Fitting a minibinder to a helix and loop patch on a lysozyme

How does a helical binder grip a surface that is part grease, part charge and part bare backbone? This site, on a lysozyme from Cyanophyceae, offers all of them. Its helices present nonpolar A130, I131 and P134 beside acidic E126 and E127. Its loops carry V114 and I143, along with glycines such as G113 and G142 that leave the main chain accessible.

The target sequence: MQGGDPHIRALMRTISAAESNSPRPYSILYGGDHISDLSRHPDLCIPIVAGPNIGNCTTAAGRYQFITTTWLEQAAKYHPQPPGFWFSRQFSFAPEFQDQVVYRWLSDPQAWGVDLVELLRQGQLEEVLAILSPTWTSLGYGIEPNSMTDLLPQIYHQMLEEELRTG

The starting binder, a 79-residue minibinder: DIIEEFELILKNSDKISSEEMKKTLKKLKKEMAKYPEGSNFSMYFSYMEHFANDGSKKSKKKFFIWLRIFIRILKRLKQ

A model of the two together, with the target as the first chain:
Amino acid sequence: MQGGDPHIRALMRTISAAESNSPRPYSILYGGDHISDLSRHPDLCIPIVAGPNIGNCTTAAGRYQFITTTWLEQAAKYHPQPPGFWFSRQFSFAPEFQDQVVYRWLSDPQAWGVDLVELLRQGQLEEVLAILSPTWTSLGYGIEPNSMTDLLPQIYHQMLEEELRTG
Amino acid sequence: DIIEEFELILKNSDKISSEEMKKTLKKLKKEMAKYPEGSNFSMYFSYMEHFANDGSKKSKKKFFIWLRIFIRILKRLKQ
């Protein structure tokens, strides 16, 4: 994503590293297969094969691993191109809209109860990652451990250095 | 003032027992219930309860990260 606040762009790349970590992150499904049609969220429930949720399925898809209900809720608030007049049309899941929905969501203090941008500028990355962990459990500041968690501060600071250099 | 009480608990976090963490969470839930926004934080309260029950050094650190977050929220809500 280009433009906007470099701290939020770095945070988005950090979430992506934890959630999708793929050369093609915008089309990835849970389990590693790819979406062929990004005109909508695929709403494909893929069986969970590890961890405490074995036996359930997830619709997590794309760079930020949106489940269907989260995507629809956040797209309704933040998507720049609402569905057209026709009933069957859905929010586009194209890469640029995945980024814009997440960017606007992360930038909205009402969504989180605090201003994430301000916390990031104050160097409070762990507070931000904790706030986001109920939404993105792979960040590992919630109840579930994740192997990427200890790497996230280094990843974020590297991404922030890059974003500040280009911004 | 309850925010000052939470700030003191946070400052002394290395000395706070699991039982004191549970009592702190109970007080925090009561204070947050005074605000309409309070219902939005039920998942975070569940995480803090888990961390207080677990009692490990890592869980204790996470508990106090969340307490700091809620102190910021309470200060904003009271303004």

The binder meets the site with its third and fourth helices. Every structure and outcome here is computational, judged from a predicted interface and never from an assay. Each mutant is built on the best design so far, the template, and compared with it. Mutations always belong to the binder, and residues numbered above 100 to the target.

In the Y44D/R76Q mutant, predicted recognition of the target is poorer. Y44, on helix 3, rests on the target's P134, while R76, on helix 4, lies against G113 and hydrogen bonds to its backbone. The mutant has no reliable pose. Trading a ring for a charge beside proline could be costly, as could shortening the arginine, but the effects cannot be separated.

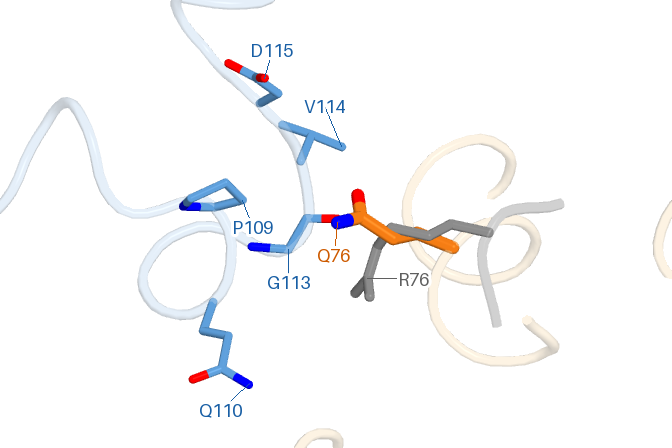
R76Q near the target's P109, G113 and V114, with the old side chain gray, the new one orange and target residues blue. Dashes in these pictures mark polar contacts in a single prediction; the description keeps to bonds found in a majority of the models.

The N40K/W66L change greatly helps predicted binding. N40, on helix 3, has no lasting contact, and the lysine only brushes Q110. On helix 4, W66 covers A130 and I131, whereas leucine just grazes A130. Meanwhile the binder's F41 reaches G113 and Y44 reaches I131. Perhaps removing the bulky indole lets helix 3 settle in, though either mutation could be responsible. This becomes the template.

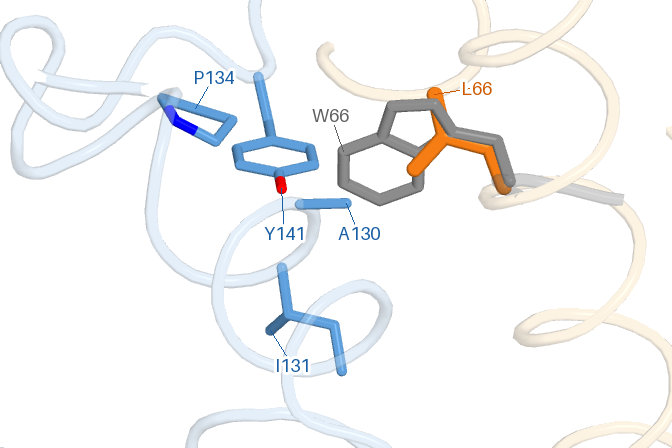
W66L beside the target's A130, I131 and P134.

With I69A/R72F, binding drops sharply, per the model. Both sit on helix 4, where I69 touches E127 and I131, and R72 leans on L119 and forms a salt bridge with E127. No convincing complex emerges. Phenylalanine cannot pair with a carboxylate and alanine offers less surface, so either might matter.

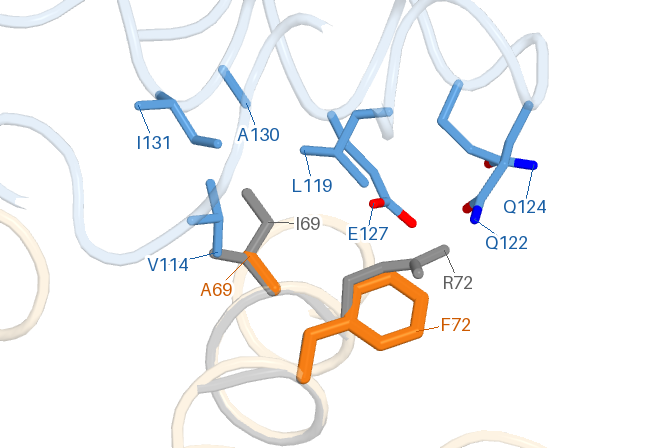
I69A/R72F laid onto the template's pose, near the target's L119, E127 and I131.

The predicted effect of R68Y/I73V on binding is a large reduction. In the template, R68 also forms a salt bridge with E127, and I73 sits against V114. The mutant cannot be placed with confidence. It gives up a positive charge near the glutamate and trims a nonpolar contact, which may both contribute.

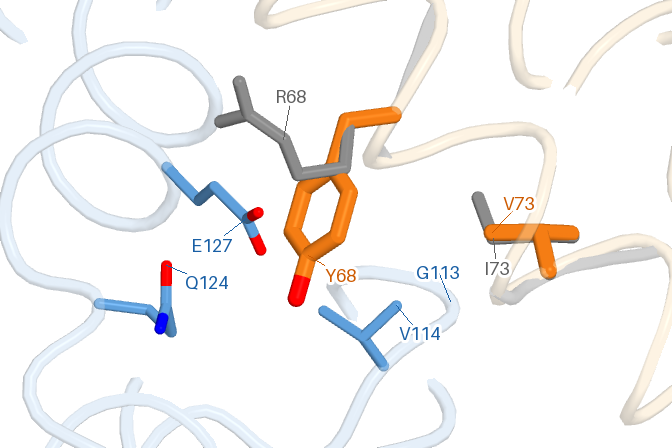
R68Y/I73V overlaid on the template's pose, with the target's V114 and E127.

Computed for H50L/K62N: much weaker binding. H50 rests on I143, and K62 reaches from helix 4 to hydrogen bond with the backbone of G140 and G142 while lying along Y141. The model finds no dependable pose. Leucine seems a reasonable neighbor for isoleucine, so suspicion falls on asparagine being too short to reach the loop, though that is only an inference.

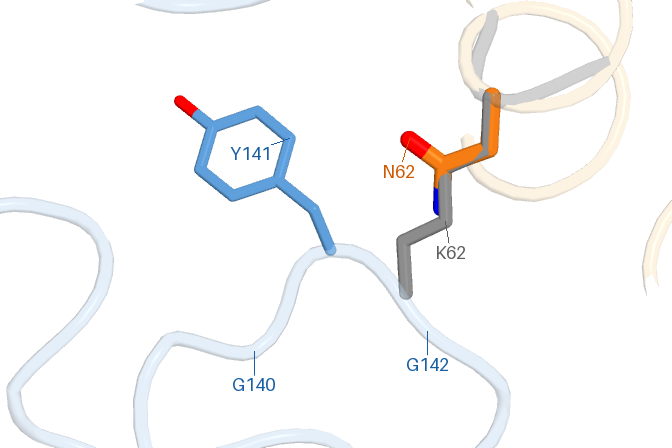
K62N superposed on the template's pose, by the target's G140, Y141 and G142.

F51H/I69A likely favors complex formation, and strongly. F51, on helix 3, merely lies against G142; histidine hydrogen bonds to that residue's backbone and touches I143. A69 keeps the I131 contact that isoleucine had, and now makes a backbone hydrogen bond with E127. Around them, F41 gains W112, R72 gains V114, and K62 trades G140 and Y141 for a hydrogen bond to the I143 backbone.

A polar ring plausibly suits the exposed loop, and a small residue may let helix 4 approach more closely, but neither is tested alone. Since I69A is accommodated here, R72F becomes the likelier culprit in the earlier pairing. The template now carries N40K/F51H/W66L/I69A.

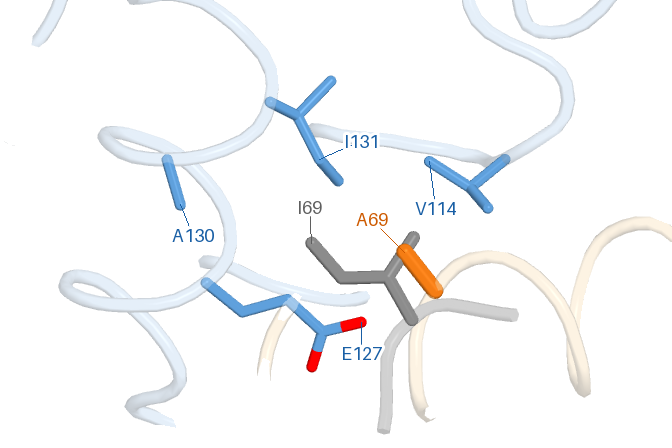
I69A among the target's V114, E127, A130 and I131.

In the Y44N/E49L mutant, modelled recognition is poorer. Y44 by now spans I131 and P134 and hydrogen bonds to the I131 backbone, while asparagine keeps only P134. Position 49 makes no consistent contact with either side chain. F41 also lets go of G113, and H51 switches its hydrogen bond from G142 to Y141. The tyrosine's lost reach is the simplest explanation.

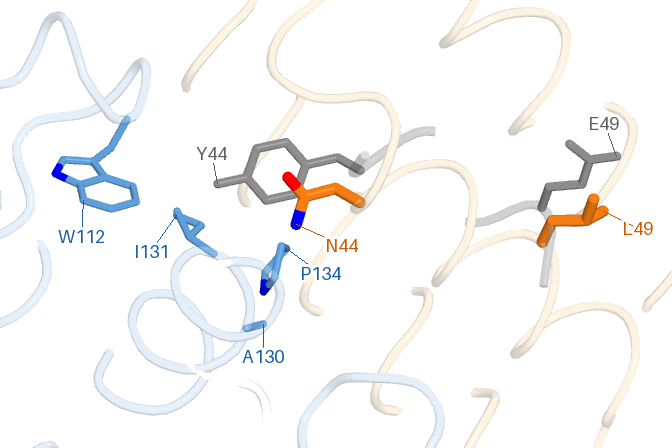
Y44N/E49L, with the target's W112, I131 and P134.

The K62A/R72F change badly hurts predicted binding. Alanine cannot reproduce the lysine's hydrogen bonds to G142 and I143. Phenylalanine might mimic the arginine's nonpolar contact with V114 and L119, but not its salt bridge to E127. With both basic side chains gone, no trustworthy pose remains.

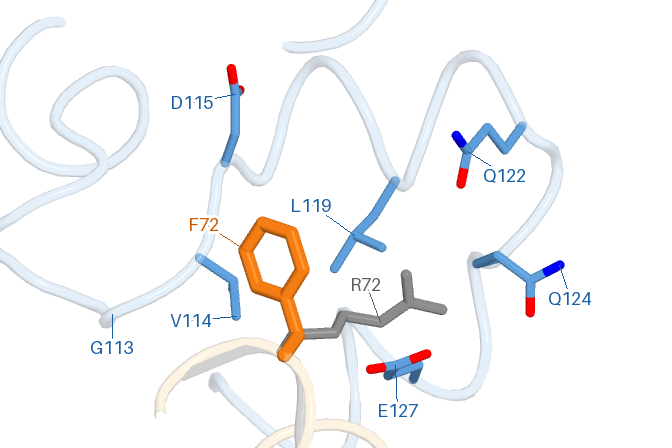
R72F set onto the template's pose, near the target's V114, L119 and E127.

With Y44N/K60R, binding falls steeply, per the model. Position 60 stays clear of the target before and after. N44 loses I131 and hydrogen bonds to the P134 backbone instead, and the whole binder shifts. K40 leaves Q110 for a salt bridge with the target's E73, and F41 moves from W112 and G113 to P134. This suggests that tyrosine helps hold helix 3 in register.

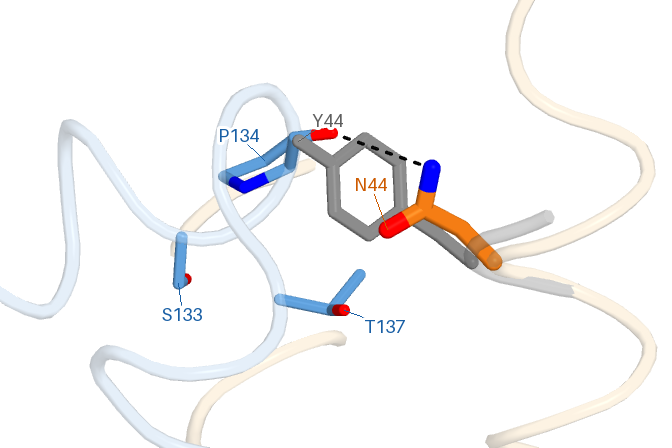
Y44N by the target's S133, P134 and T137, with the old binder laid onto the new pose.

The computed effect of F41L/Y44N is a large reduction in binding. These rings sit about a turn apart on helix 3, F41 against W112 and G113, Y44 against I131 and P134. Shrinking both leaves no credible pose, probably because too little surface is left to seat this part of the helix.

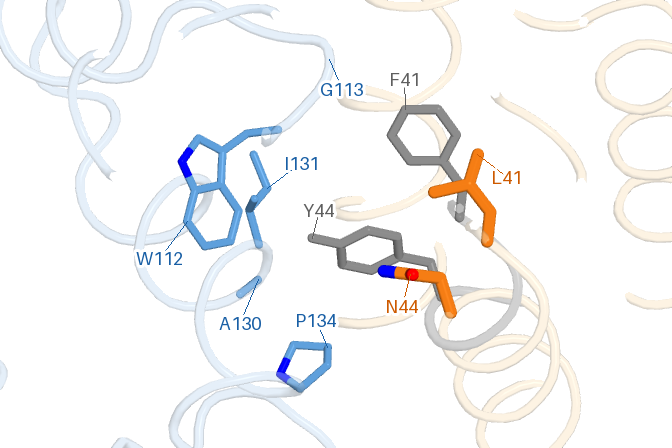
F41L/Y44N overlaid on the template's pose, with the target's W112, G113, I131 and P134.

Computed for F41L/R76N: weaker binding. Leucine makes no steady contact where phenylalanine reached W112 and G113. R76 only skims P109, G113 and V114 in this template, and asparagine actually adds a hydrogen bond to the G113 backbone. Elsewhere K40 loses Q110, and Y47 and H51 drift toward Y141. The new bond apparently does not make up for the missing ring.

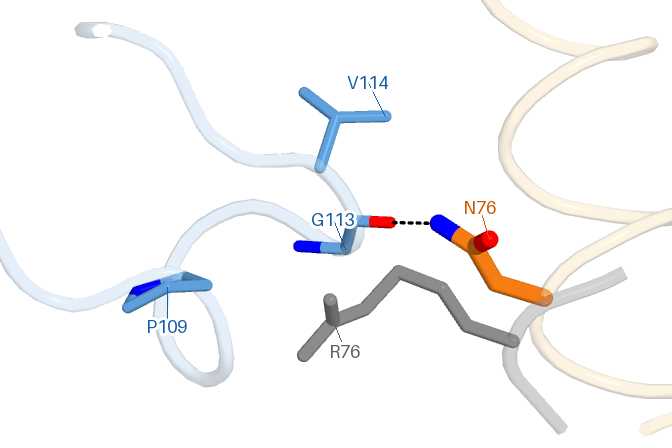
R76N near the target's P109, G113 and V114.

Y44N/R72Y likely disfavors complex formation, by a wide margin. Y72 still touches V114, picks up I131 and hydrogen bonds to E127, but the salt bridge and the L119 contact are gone. N44 again bonds to the P134 backbone, and the binder slides much as it did with Y44N/K60R. The shared shift points toward position 44, leaving the cost of R72Y uncertain.

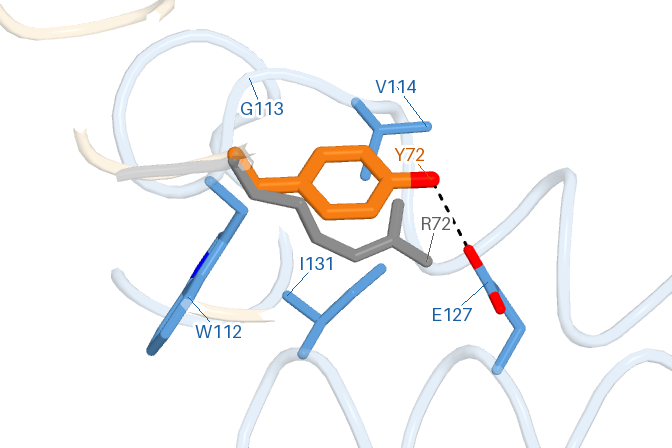
R72Y among the target's V114, E127 and I131, with the old binder laid onto the new pose.

In the Y44N/M48Q mutant, predicted recognition is far poorer. Y44 is again removed from I131 and P134, and no pose is well supported. M48 has no regular contact with the target, so the contacts do not explain why this pair fares worse than Y44N/E49L.

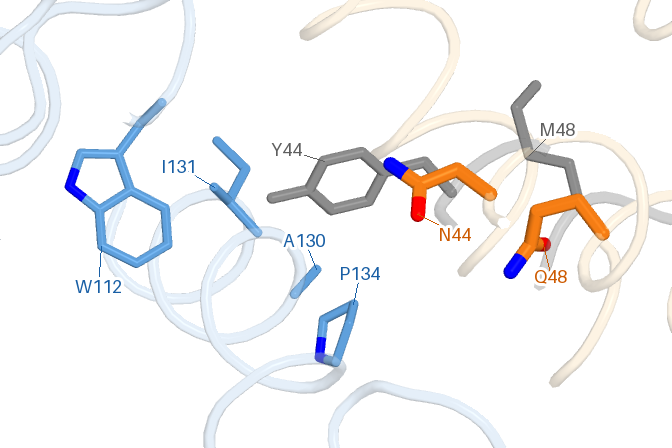
Y44N/M48Q superposed on the template's pose, near the target's I131 and P134.

The K62L/L66W change severely hurts modelled binding. Leucine at 62 has no side-chain donor for G142 and I143, and tryptophan restores bulk where L66 only grazes A130. The prediction settles on no clear pose. The starting design did dock with W66, so losing lysine may matter more, although the indole could also crowd the present interface.

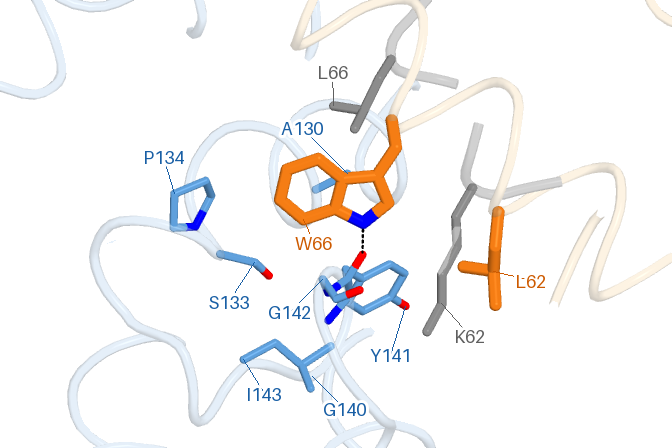
K62L/L66W, with the target's A130, P134, G142 and I143.

With F41L/R72Y, binding drops a long way, per the model. L41 again falls away from W112 and G113, and Y72 retains only V114, giving up L119 and E127. H51 also loses I143, and K62 its bond to G142. The drop exceeds that of F41L/R76N, consistent with arginine at 72 being hard to replace.

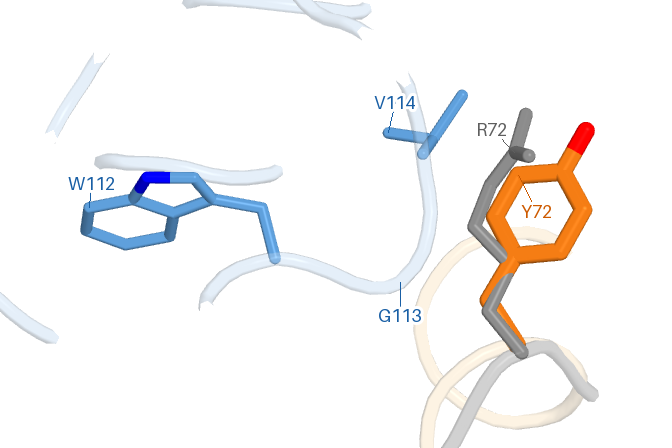
R72Y by the target's W112, G113 and V114, with the old binder laid onto the new pose.

The best design overall is N40K/F51H/W66L/I69A, with a confidently modelled interface and predicted binding far better than the start.

Its sequence: DIIEEFELILKNSDKISSEEMKKTLKKLKKEMAKYPEGSKFSMYFSYMEHHANDGSKKSKKKFFILLRAFIRILKRLKQ

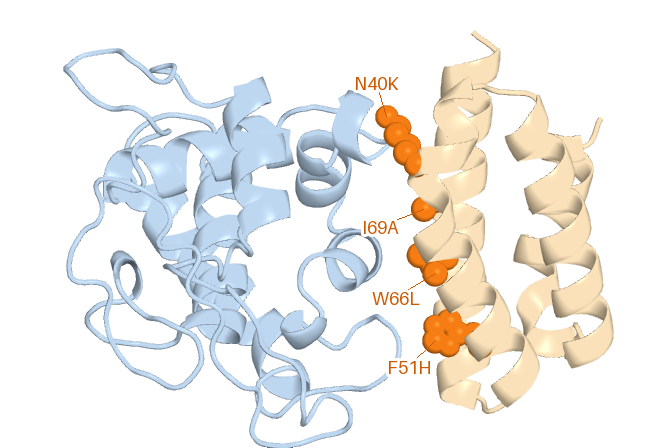
The final complex, with the target pale blue, the binder pale orange and side chains that differ from the start as orange spheres.

So what does this target want? On helix 3, the predictions favor aromatic side chains: F41 against W112 and G113, and Y44 across I131 and P134, with M43 and Y47 also covering the proline. At the loop around G142 and I143 they favor hydrogen bond donors that reach the backbone, H51 and K62. On helix 4 they favor positive charge facing the glutamates, with K61 at E126 and especially R72, which pairs with E127 while lying on V114 and L119. Between these anchors, the smaller L66 and A69 suit the surface at A130 and I131.

The predictions argue against shrinking the rings at 41 and 44, putting short or nonpolar residues at 62, and replacing R72 with an aromatic. Every mutation was tested with a partner, so these preferences are inferred from combinations, and none has been measured.